# Reshaping a minibinder for a Knr4/Smi1-like protein

The target was a Knr4/Smi1-like domain-containing protein from the cyanobacterium Acaryochloris, and the sequence used may represent a single domain. Its binding site was made largely of loops and strands, with aromatic and aliphatic side chains scattered among polar and charged ones.

Target sequence: MDQALVFGNTYRILVKELFGTELTSDYGFLDGEIAIIEQCLRAKLPLALREYYQVLGRFDRLNTAHNHLLTLDEMSFSGSMLRFMDENQSVCTWAIHQADLNKPNPPVYQGNPISHPRWYDEKLQLSEFLTLMIYQQAVWGGLEFIGDHCNSSRLLPNLDSSWVKVFDHAGLRIWRHEGMLISNLRDDDCCICATEHPSSFEYLLQELGFEPQ

The starting design was a helical minibinder of 74 residues: SKDVKLYFGGFSRVFDDPFEMVEWLEDVIKEKKKDLGNKKNRETIKNITLAAYKILEKYGIDEEDINLLKILSS

The two are predicted to dock like this:
């Protein structure tokens, strides 16, 4: 299989822009490793997820920063749902319906991690979910410098046009300026910022009023 | 019914009513209680209970319903 990726280049570019990390082959799983797991599951992974594991499946700094990407050998069916990610406190899990596994970019479902889960449409296609997860994992523990600002009602309306809202989903809002991120949960007085770079962090502290965690 | 918002790990849910949220959390707690020797399970129960308690207080839900969740989490 050649290295032409449909979704994986988007993941790679985003990680480089946020972390400064070039995702070399040792950050991902080999095709043979993924194929073994697909054989055990008797199912192929959707292309958007397969390419995520190929490109950055071993990037644990990101993949376990807050929520937990399941390792290939942890992937399992819960009834008809193939689980691939757990919420940080195990309140929910994310999965793909087996009937959708033949789609390269299927919808994602959220369910409670019990014997007979209730499943809800996350209202994101898989590549969108994985992209959002890169942002969330980066700002909530993955990036080196992290700060808090507990006056979100003053901060957020005053962000200038250099800050682009990159996600607004299910109460989570994330803004980006270059390699800097700001996140806020709706109705939360606090924002969290993060960056990989000391000079960017100095800007967040001095100009926007964040405090170091 | 009054919508209840539950925010965990940056991905929130909107429940149709507080009974649906209580059922969801009770189910998770019940599953975790099957192995209380596991420290991670005990920590998860405490964290879920605290987060749910704060949300229930915010929405003005009755102390008796909050106390039931506490009993199930202990």
């Amino acid at each position: 299989m050649d290295q032409a990726l449909v979704f994986g280049n988007t993941y790679r570019i985003l990680v480089k822009e946020l972390f400064g990390t070039e995702l070399t082959s040792d950050y991902g799983f080999l095709d043979g490793e993924i194929a073994i797991i697909e054989q055990c599951l008797r199912a192929k992974l959707p292309l958007a997820l397969r390419e995520y594991y190929q490109v950055l499946g071993r990037f644990d700094r990101l993949n376990t920063a807050h929520n937990h990407l399941l390792t290939l050998d942890e992937m399992s069916f819960s009834g008809s749902m193939l689980r691939f990610m757990d919420e940080n406190q195990s309140v929910c899990t994310w999965a793909i319906h087996q009937a959708d596994l033949n789609k390269p970019n299927p919808p994602v479902y959220q369910g409670n991690p019990i014997s007979h889960p209730r499943w809800y449409d996350e209202k994101l296609q898989l590549s969108e979910f994985l992209t959002l997860m890169i942002y969330q994992q980066a700002v909530w523990g993955g990036l080196e410098f992290i700060g808090d600002h507990c006056n979100s009602s003053r901060l957020l309306p005053n962000l200038d046009s250099s800050w682009v809202k990159v996600f607004d989903h299910a109460g989570l809002r994330i803004w980006r300026h270059e390699g800097m991120l700001i996140s806020n949960l709706r109705d939360d007085d606090c924002c969290i910022c993060a960056t990989e770079h000391p000079s960017s962090f100095e800007y967040l502290l001095q100009e926007l009023g964040f405090e170091p965690q | 019914s009054k919508d209840v918002k539950l925010y965990f790990g940056g991905f929130s849910r909107v429940f149709d009513d507080p009974f649906e949220m209580v059922e969801w959390l009770e189910d998770v707690i019940k599953e975790k209680k099957k192995d209380l020797g596991n420290k991670k399970n005990r920590e998860t129960i405490k964290n879920i209970t605290l987060a749910a308690y704060k949300i229930l207080e915010k929405y003005g839900i009755d102390e008796e319903d909050i106390n039931l969740l506490k009993i199930l989490s202990s």

Its first helix lay against target residues including E87, W94 and L185, its second against I114, R118 and Y120, and its third beside Q89 and V91. All structures and binding effects described here were predicted by computer, not measured at the bench.

Each candidate was built on the best design so far, called the parent. Its substitutions were carried forward only if it outranked that parent.

## 1. K5F and E31Q

In the binder's first helix, K5 formed a salt bridge with target D187 but sat near the like-charged R186. E31, in the second helix, touched target I114.

Replacing both left the ranking about the same. F5 lay against target A170, G171, L185 and R186, while Q31 stayed on I114. The new nonpolar contact may have merely offset the lost salt bridge.

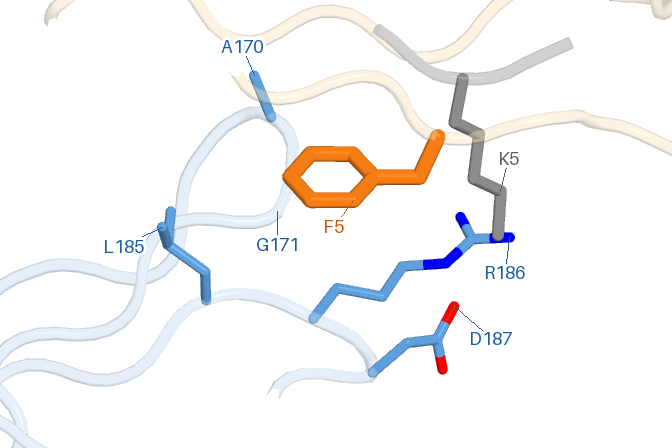
K5F beside target A170, G171, L185, R186 and D187, with the old side chain gray, the new one orange and target residues blue. These views use one predicted model apiece and draw its polar contacts as dashes; the text goes by what most predictions agree on, which may be fewer bonds.

## 2. F8Y, R13K and W24Q

Binder F8 touched target E87 and V91, and R13 met Q110 and Y120. W24, in the second helix, rested against target G111, N112 and Y120 and hydrogen-bonded to the V91 backbone.

This candidate was a poorer predicted binder. It could not be placed reliably on the target, so no contacts were available to explain the loss.

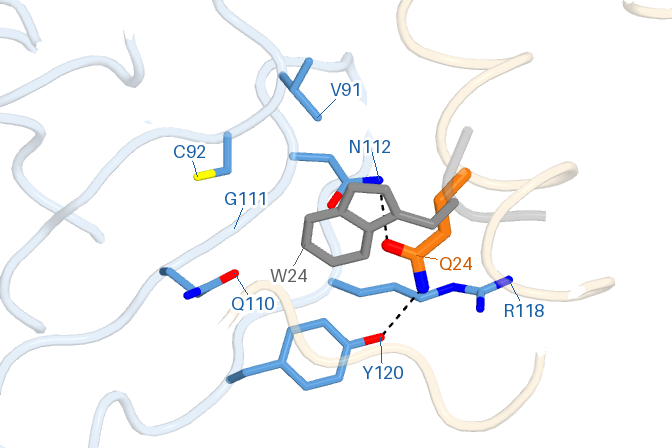
W24Q among target V91, G111, N112 and Y120.

## 3. N47F

N47, in the binder's third helix, leaned against target Q89. Predicted affinity hardly moved with phenylalanine there. The ring met the same glutamine and found no additional partner, which suggests that the extra bulk had little to do.

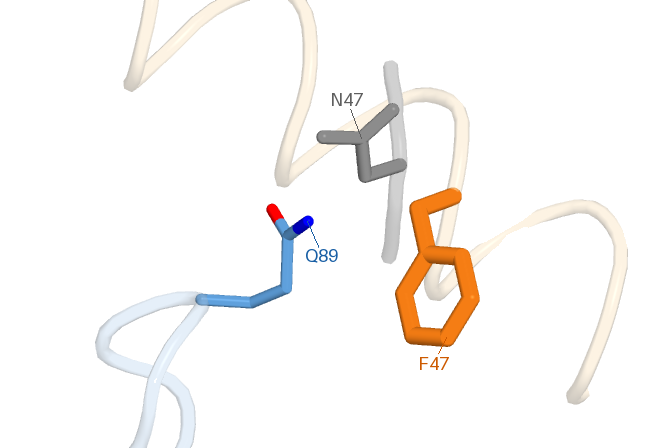
N47F next to target Q89.

## 4. D3Y, F15I and W24N

Neither D3 in the binder's first helix nor F15 in the following loop had a steady partner, whereas W24 contacted target V91, G111, N112 and Y120.

The trio ranked better and became the parent. The binder shifted, with I15 touching target Y120 and N24 hydrogen-bonding to N112 and Y120, while Y3 made no lasting contact. Binder V14 also reached Y120. Closer engagement of that target tyrosine may have helped, though no substitution could be credited alone.

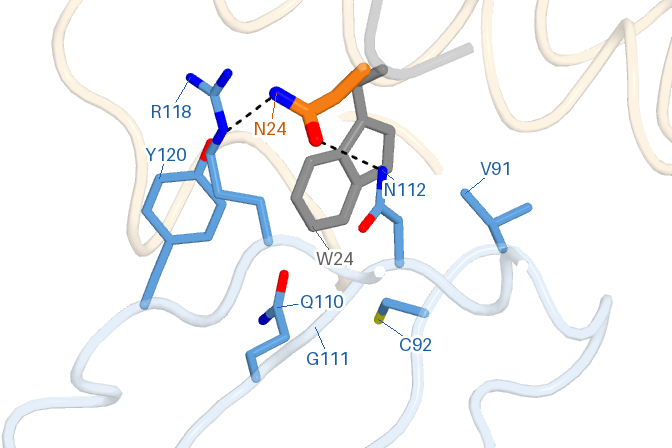
W24N near target V91, N112, R118 and Y120.

## 5. G9Y and G10Y

These neighboring glycines sat in the binder's first helix. G9 grazed target W94 and L185, and G10 made a backbone hydrogen bond to Q110.

Predicted affinity rose, and both tyrosines were kept. In a shifted pose, Y9 met target A170, L172 and L185 and hydrogen-bonded to the H169 backbone. Y10 retained the Q110 bond, lay against E87 and W94, and hydrogen-bonded to target N67. Tyrosine combines a broad ring with a polar tip, which plausibly suited this mixed surface.

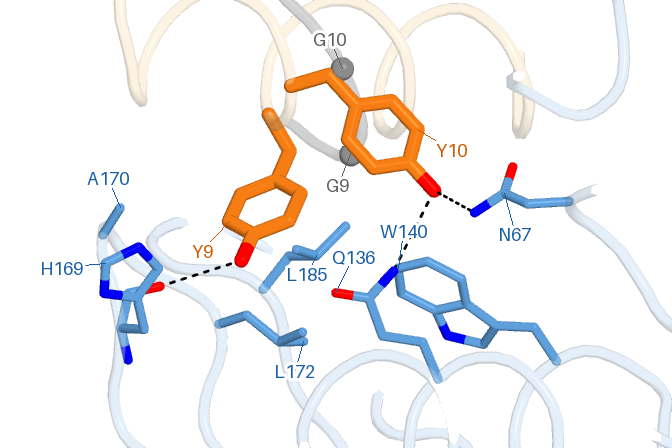
G9Y and G10Y with target N67, H169, A170, L172 and L185.

## 6. K5R and N24G

Binder K5 now formed a salt bridge with target D188, and N24 hydrogen-bonded to target R118 and Y120.

Together, the substitutions were computed to be unfavorable. R5 preserved the salt bridge and added contacts with target L185 and the D187 backbone, but G24 only brushed N112. Losing the side chain at position 24 seems the likelier cause, although it was not tested separately.

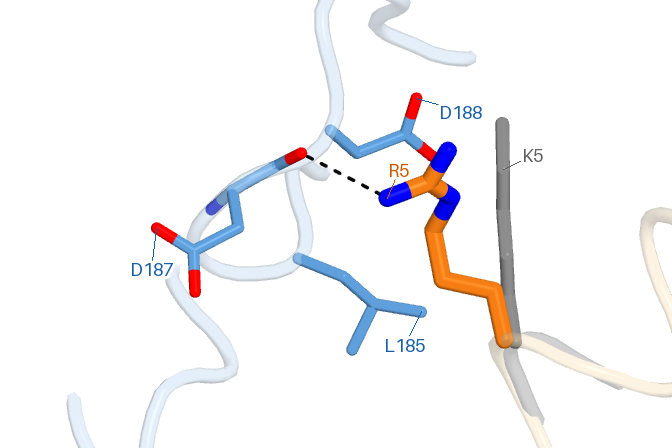
K5R beside target L185, D187 and D188.

## 7. Y7L

Y7, in the binder's first helix, rested on target E87 and V91. Leucine made a better predicted binder and was carried forward.

L7 touched the same residues, but nearby, binder K2 gained contact with target W140 and a salt bridge to D148, while Y3 reached target H66. The smaller side chain may have let the start of the helix settle closer.

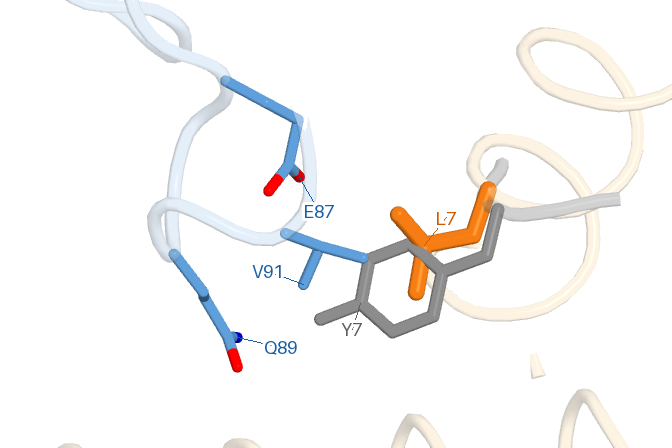
Y7L facing target E87, Q89 and V91.

## 8. E31W

Binder E31 lay against target I114. With tryptophan in its place, the candidate ranked about level with the parent. W31 still touched only I114, so a larger nonpolar surface apparently offered little here. Elsewhere, target R118 gained a salt bridge with binder E23 and lost its hydrogen bond to N24.

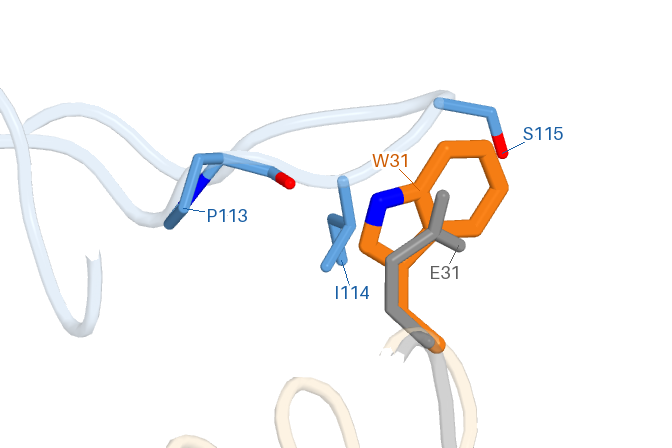
E31W alongside target P113, I114 and S115.

## 9. K2Y and V28F

Binder K2 touched target W140 and paired with D148. V28, in the second helix, skimmed the target loops around V91 and P113.

The pair was predicted to destabilize the complex. Y2 contacted target W140, L185 and I192 but could not form the salt bridge. F28 met S90 and V91, while binder N24 and K32 lost hydrogen bonds to target N112 and Q89, respectively. The added rings probably did not repay those polar losses.

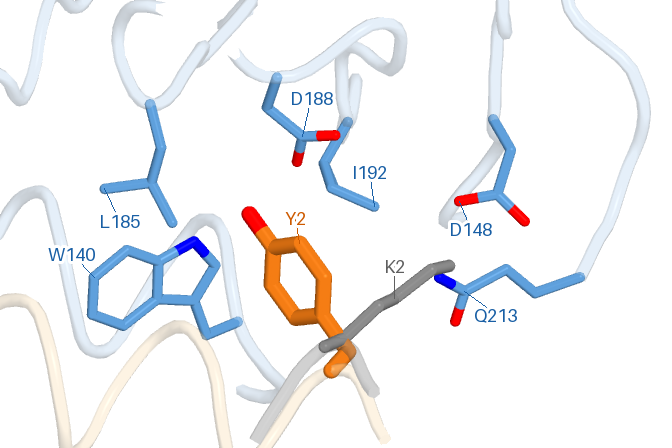
K2Y near target W140, D148, L185 and I192.

## 10. Y3R, Y9E and Y10L

Binder Y3 contacted target H66, E87 and Q89. Y9 covered the target patch around L172, and Y10 engaged N67, E87, W94 and Q110.

Predicted affinity fell when all three were replaced. R3 kept only Q89, and E9 only L185. L10 still reached W94 but lost the hydrogen bond to N67, and binder K2 let go of its partners. The cost may have been spread along the helix.

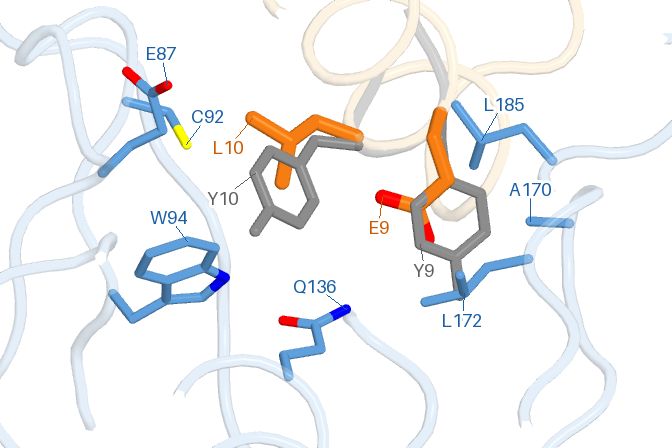
Y9E and Y10L among target E87, C92, W94, L172 and L185.

## 11. R13I, V14W and E23D

Binder R13 formed a salt bridge with target E122 and touched A170. V14 sat against target Q110, Y120 and E122, and E23 only just reached R118.

This combination ranked worse. I13 met E122 and H169 with no charge to offer, W14 hydrogen-bonded to Q110 but lost E122, and D23 remained marginal. Weaker engagement of target E122 is a plausible explanation, though the effects were not separated.

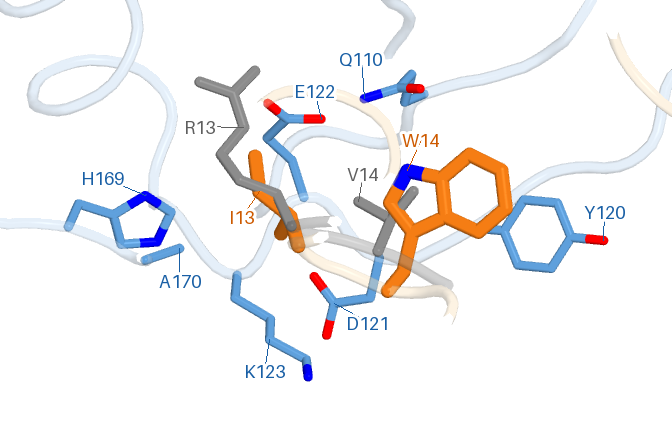
R13I and V14W with target Q110, Y120, E122 and H169.

## 12. L7N, Y10D and V14I

Along the binder's first helix, L7 touched target E87 and V91, the Y10 ring lay on E87 and W94, and V14 met Q110, Y120 and E122.

The result was a poorer predicted binder, with an altered pose. N7 traded its partners for target Q89 and W140, while I14 kept the valine's. D10 hydrogen-bonded to N67, Q110 and Q136 and still touched W94, but lost E87. Binder K2 also disengaged. New hydrogen bonds apparently could not make up for the lost contacts.

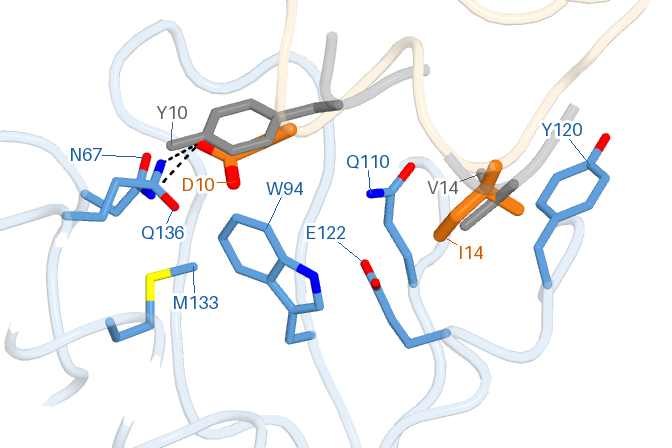
Y10D and V14I near target N67, W94, Q110, Y120 and Q136.

## 13. Y9A

Binder Y9 lay against target A170, L172 and L185 and hydrogen-bonded to the H169 backbone. Trimming it to alanine was computed to be roughly neutral, so the parent kept its tyrosine.

A9 retained only L185. The ring therefore seemed dispensable despite its contacts, hinting that Y10 mattered more in candidate 5. Alanine's strong preference for helices may also have compensated.

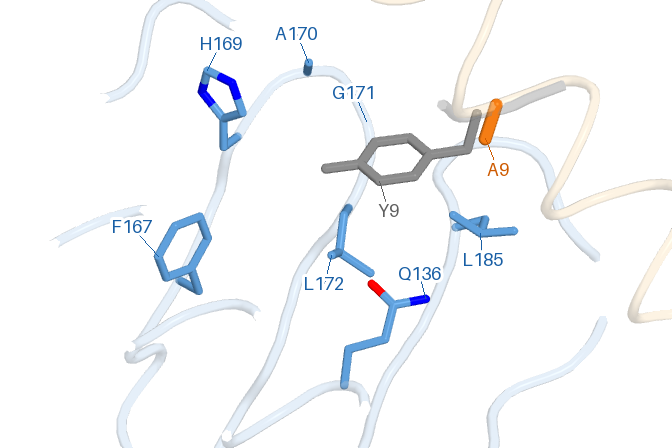
Y9A beside target H169, A170, L172 and L185.

## 14. N24Y

N24, in the binder's second helix, hydrogen-bonded to target N112, R118 and Y120. Tyrosine here was predicted to stabilize the complex, and this candidate became the parent.

Y24 nestled against target C92, G111, N112 and Y120. It hydrogen-bonded to Q110 and the G111 backbone, and to N112 through its own backbone. Binder E23 also gained a salt bridge with R118. Tyrosine seemed to unite aromatic packing like that of the original tryptophan with polar bonding like that of asparagine.

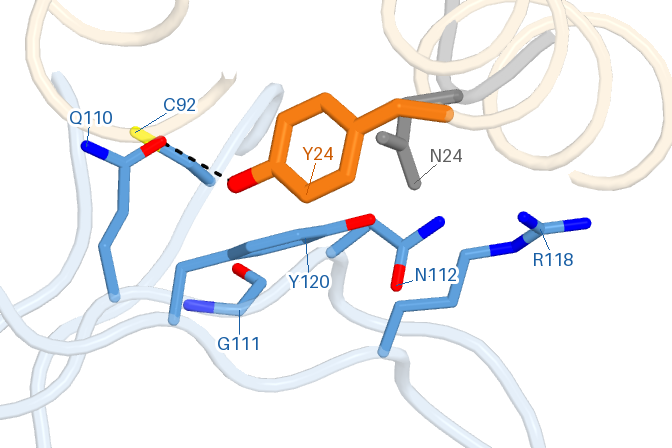
N24Y among target C92, Q110, G111, N112 and Y120.

## 15. T44R

T44, in the binder's third helix, touched and hydrogen-bonded to target Q89. With arginine, predicted affinity fell. R44 remained against Q89 but lost the hydrogen bond, suggesting that the short threonine placed its polar group better than a long, flexible side chain could.

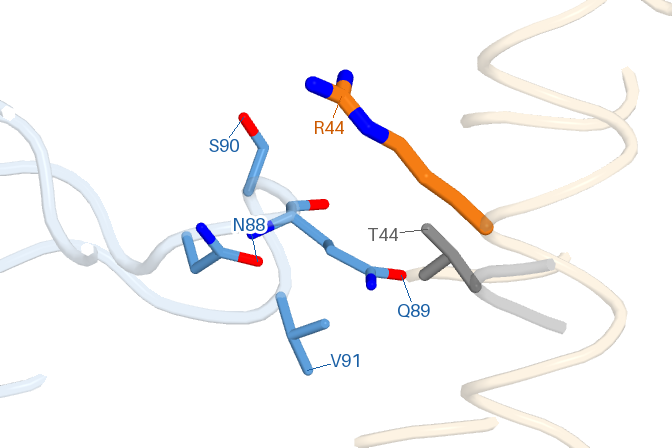
T44R by the target loop of N88, Q89, S90 and V91.

## 16. N47S

By now, binder N47 also hydrogen-bonded to target Q89. Serine left predicted affinity essentially unchanged and was not adopted. S47 bonded to the same partner, so either small polar residue appeared adequate.

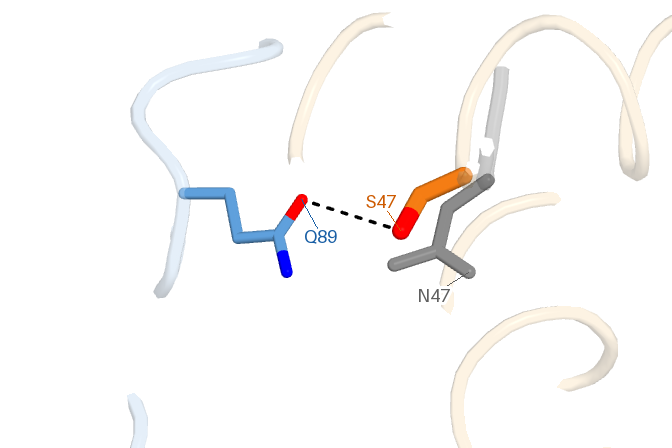
N47S facing target Q89.

## 17. L7Y and Y9G

These substitutions restored two starting residues. Binder L7 had been touching target E87 and V91, and Y9 the patch around L172 and L185.

The double reversal was computed to be unfavorable. Y7 added hydrogen bonds to target E87 and Q89, G9 scarcely reached L185, and binder K2 lost its salt bridge to D148. This fitted the earlier preference for leucine at position 7, although a flexible glycine in the helix may have contributed too.

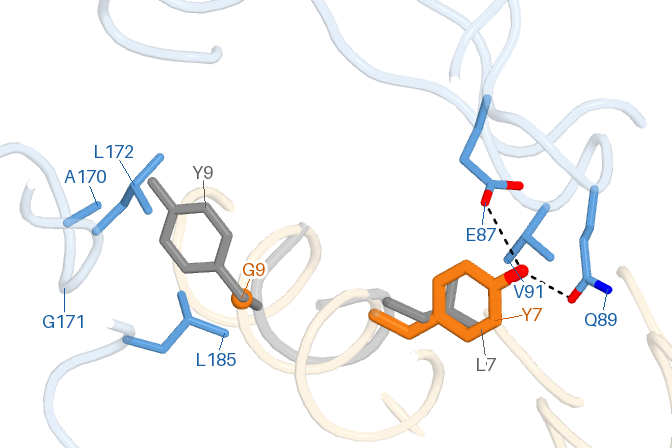
L7Y and Y9G with target E87, Q89, V91, L172 and L185.

## The final design

Candidate 14 was the best overall, carrying D3Y, Y7L, G9Y, G10Y, F15I and W24Y relative to the start. It ranked far better than the starting design, and its interface was predicted with confidence.

Final sequence: SKYVKLLFYYFSRVIDDPFEMVEYLEDVIKEKKKDLGNKKNRETIKNITLAAYKILEKYGIDEEDINLLKILSS

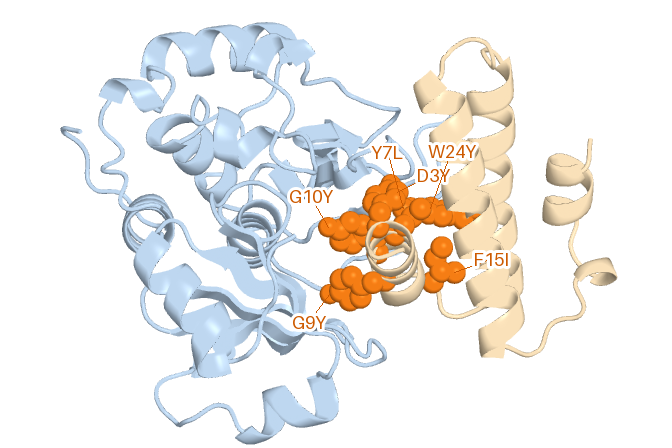
The final complex, with the target pale blue, the binder pale orange and side chains that differ from the start as orange spheres.

## What this target wants from a binder

The predictions most clearly favored leucine over tyrosine at binder position 7, against target E87 and V91, and tyrosine over asparagine at position 24, packing and hydrogen-bonding around Q110, G111, N112 and Y120. Grouped substitutions also supported binder Y10 beside target N67 and W94, Y3 near H66 and E87, and I15 on Y120.

Around this core, the favored designs kept positive charges at binder positions 2 and 13, opposite target D148 and E122, and a short hydrogen-bonding threonine at 44 beside Q89. Position 9 tolerated alanine, and extra bulk at 31 or 47 brought no predicted gain.

The predictions argued against arginine at 44, and against combinations that removed those salt bridges, replaced Y10 or put glycine at 24. New contacts at a substituted position were often not enough when established ones disappeared elsewhere.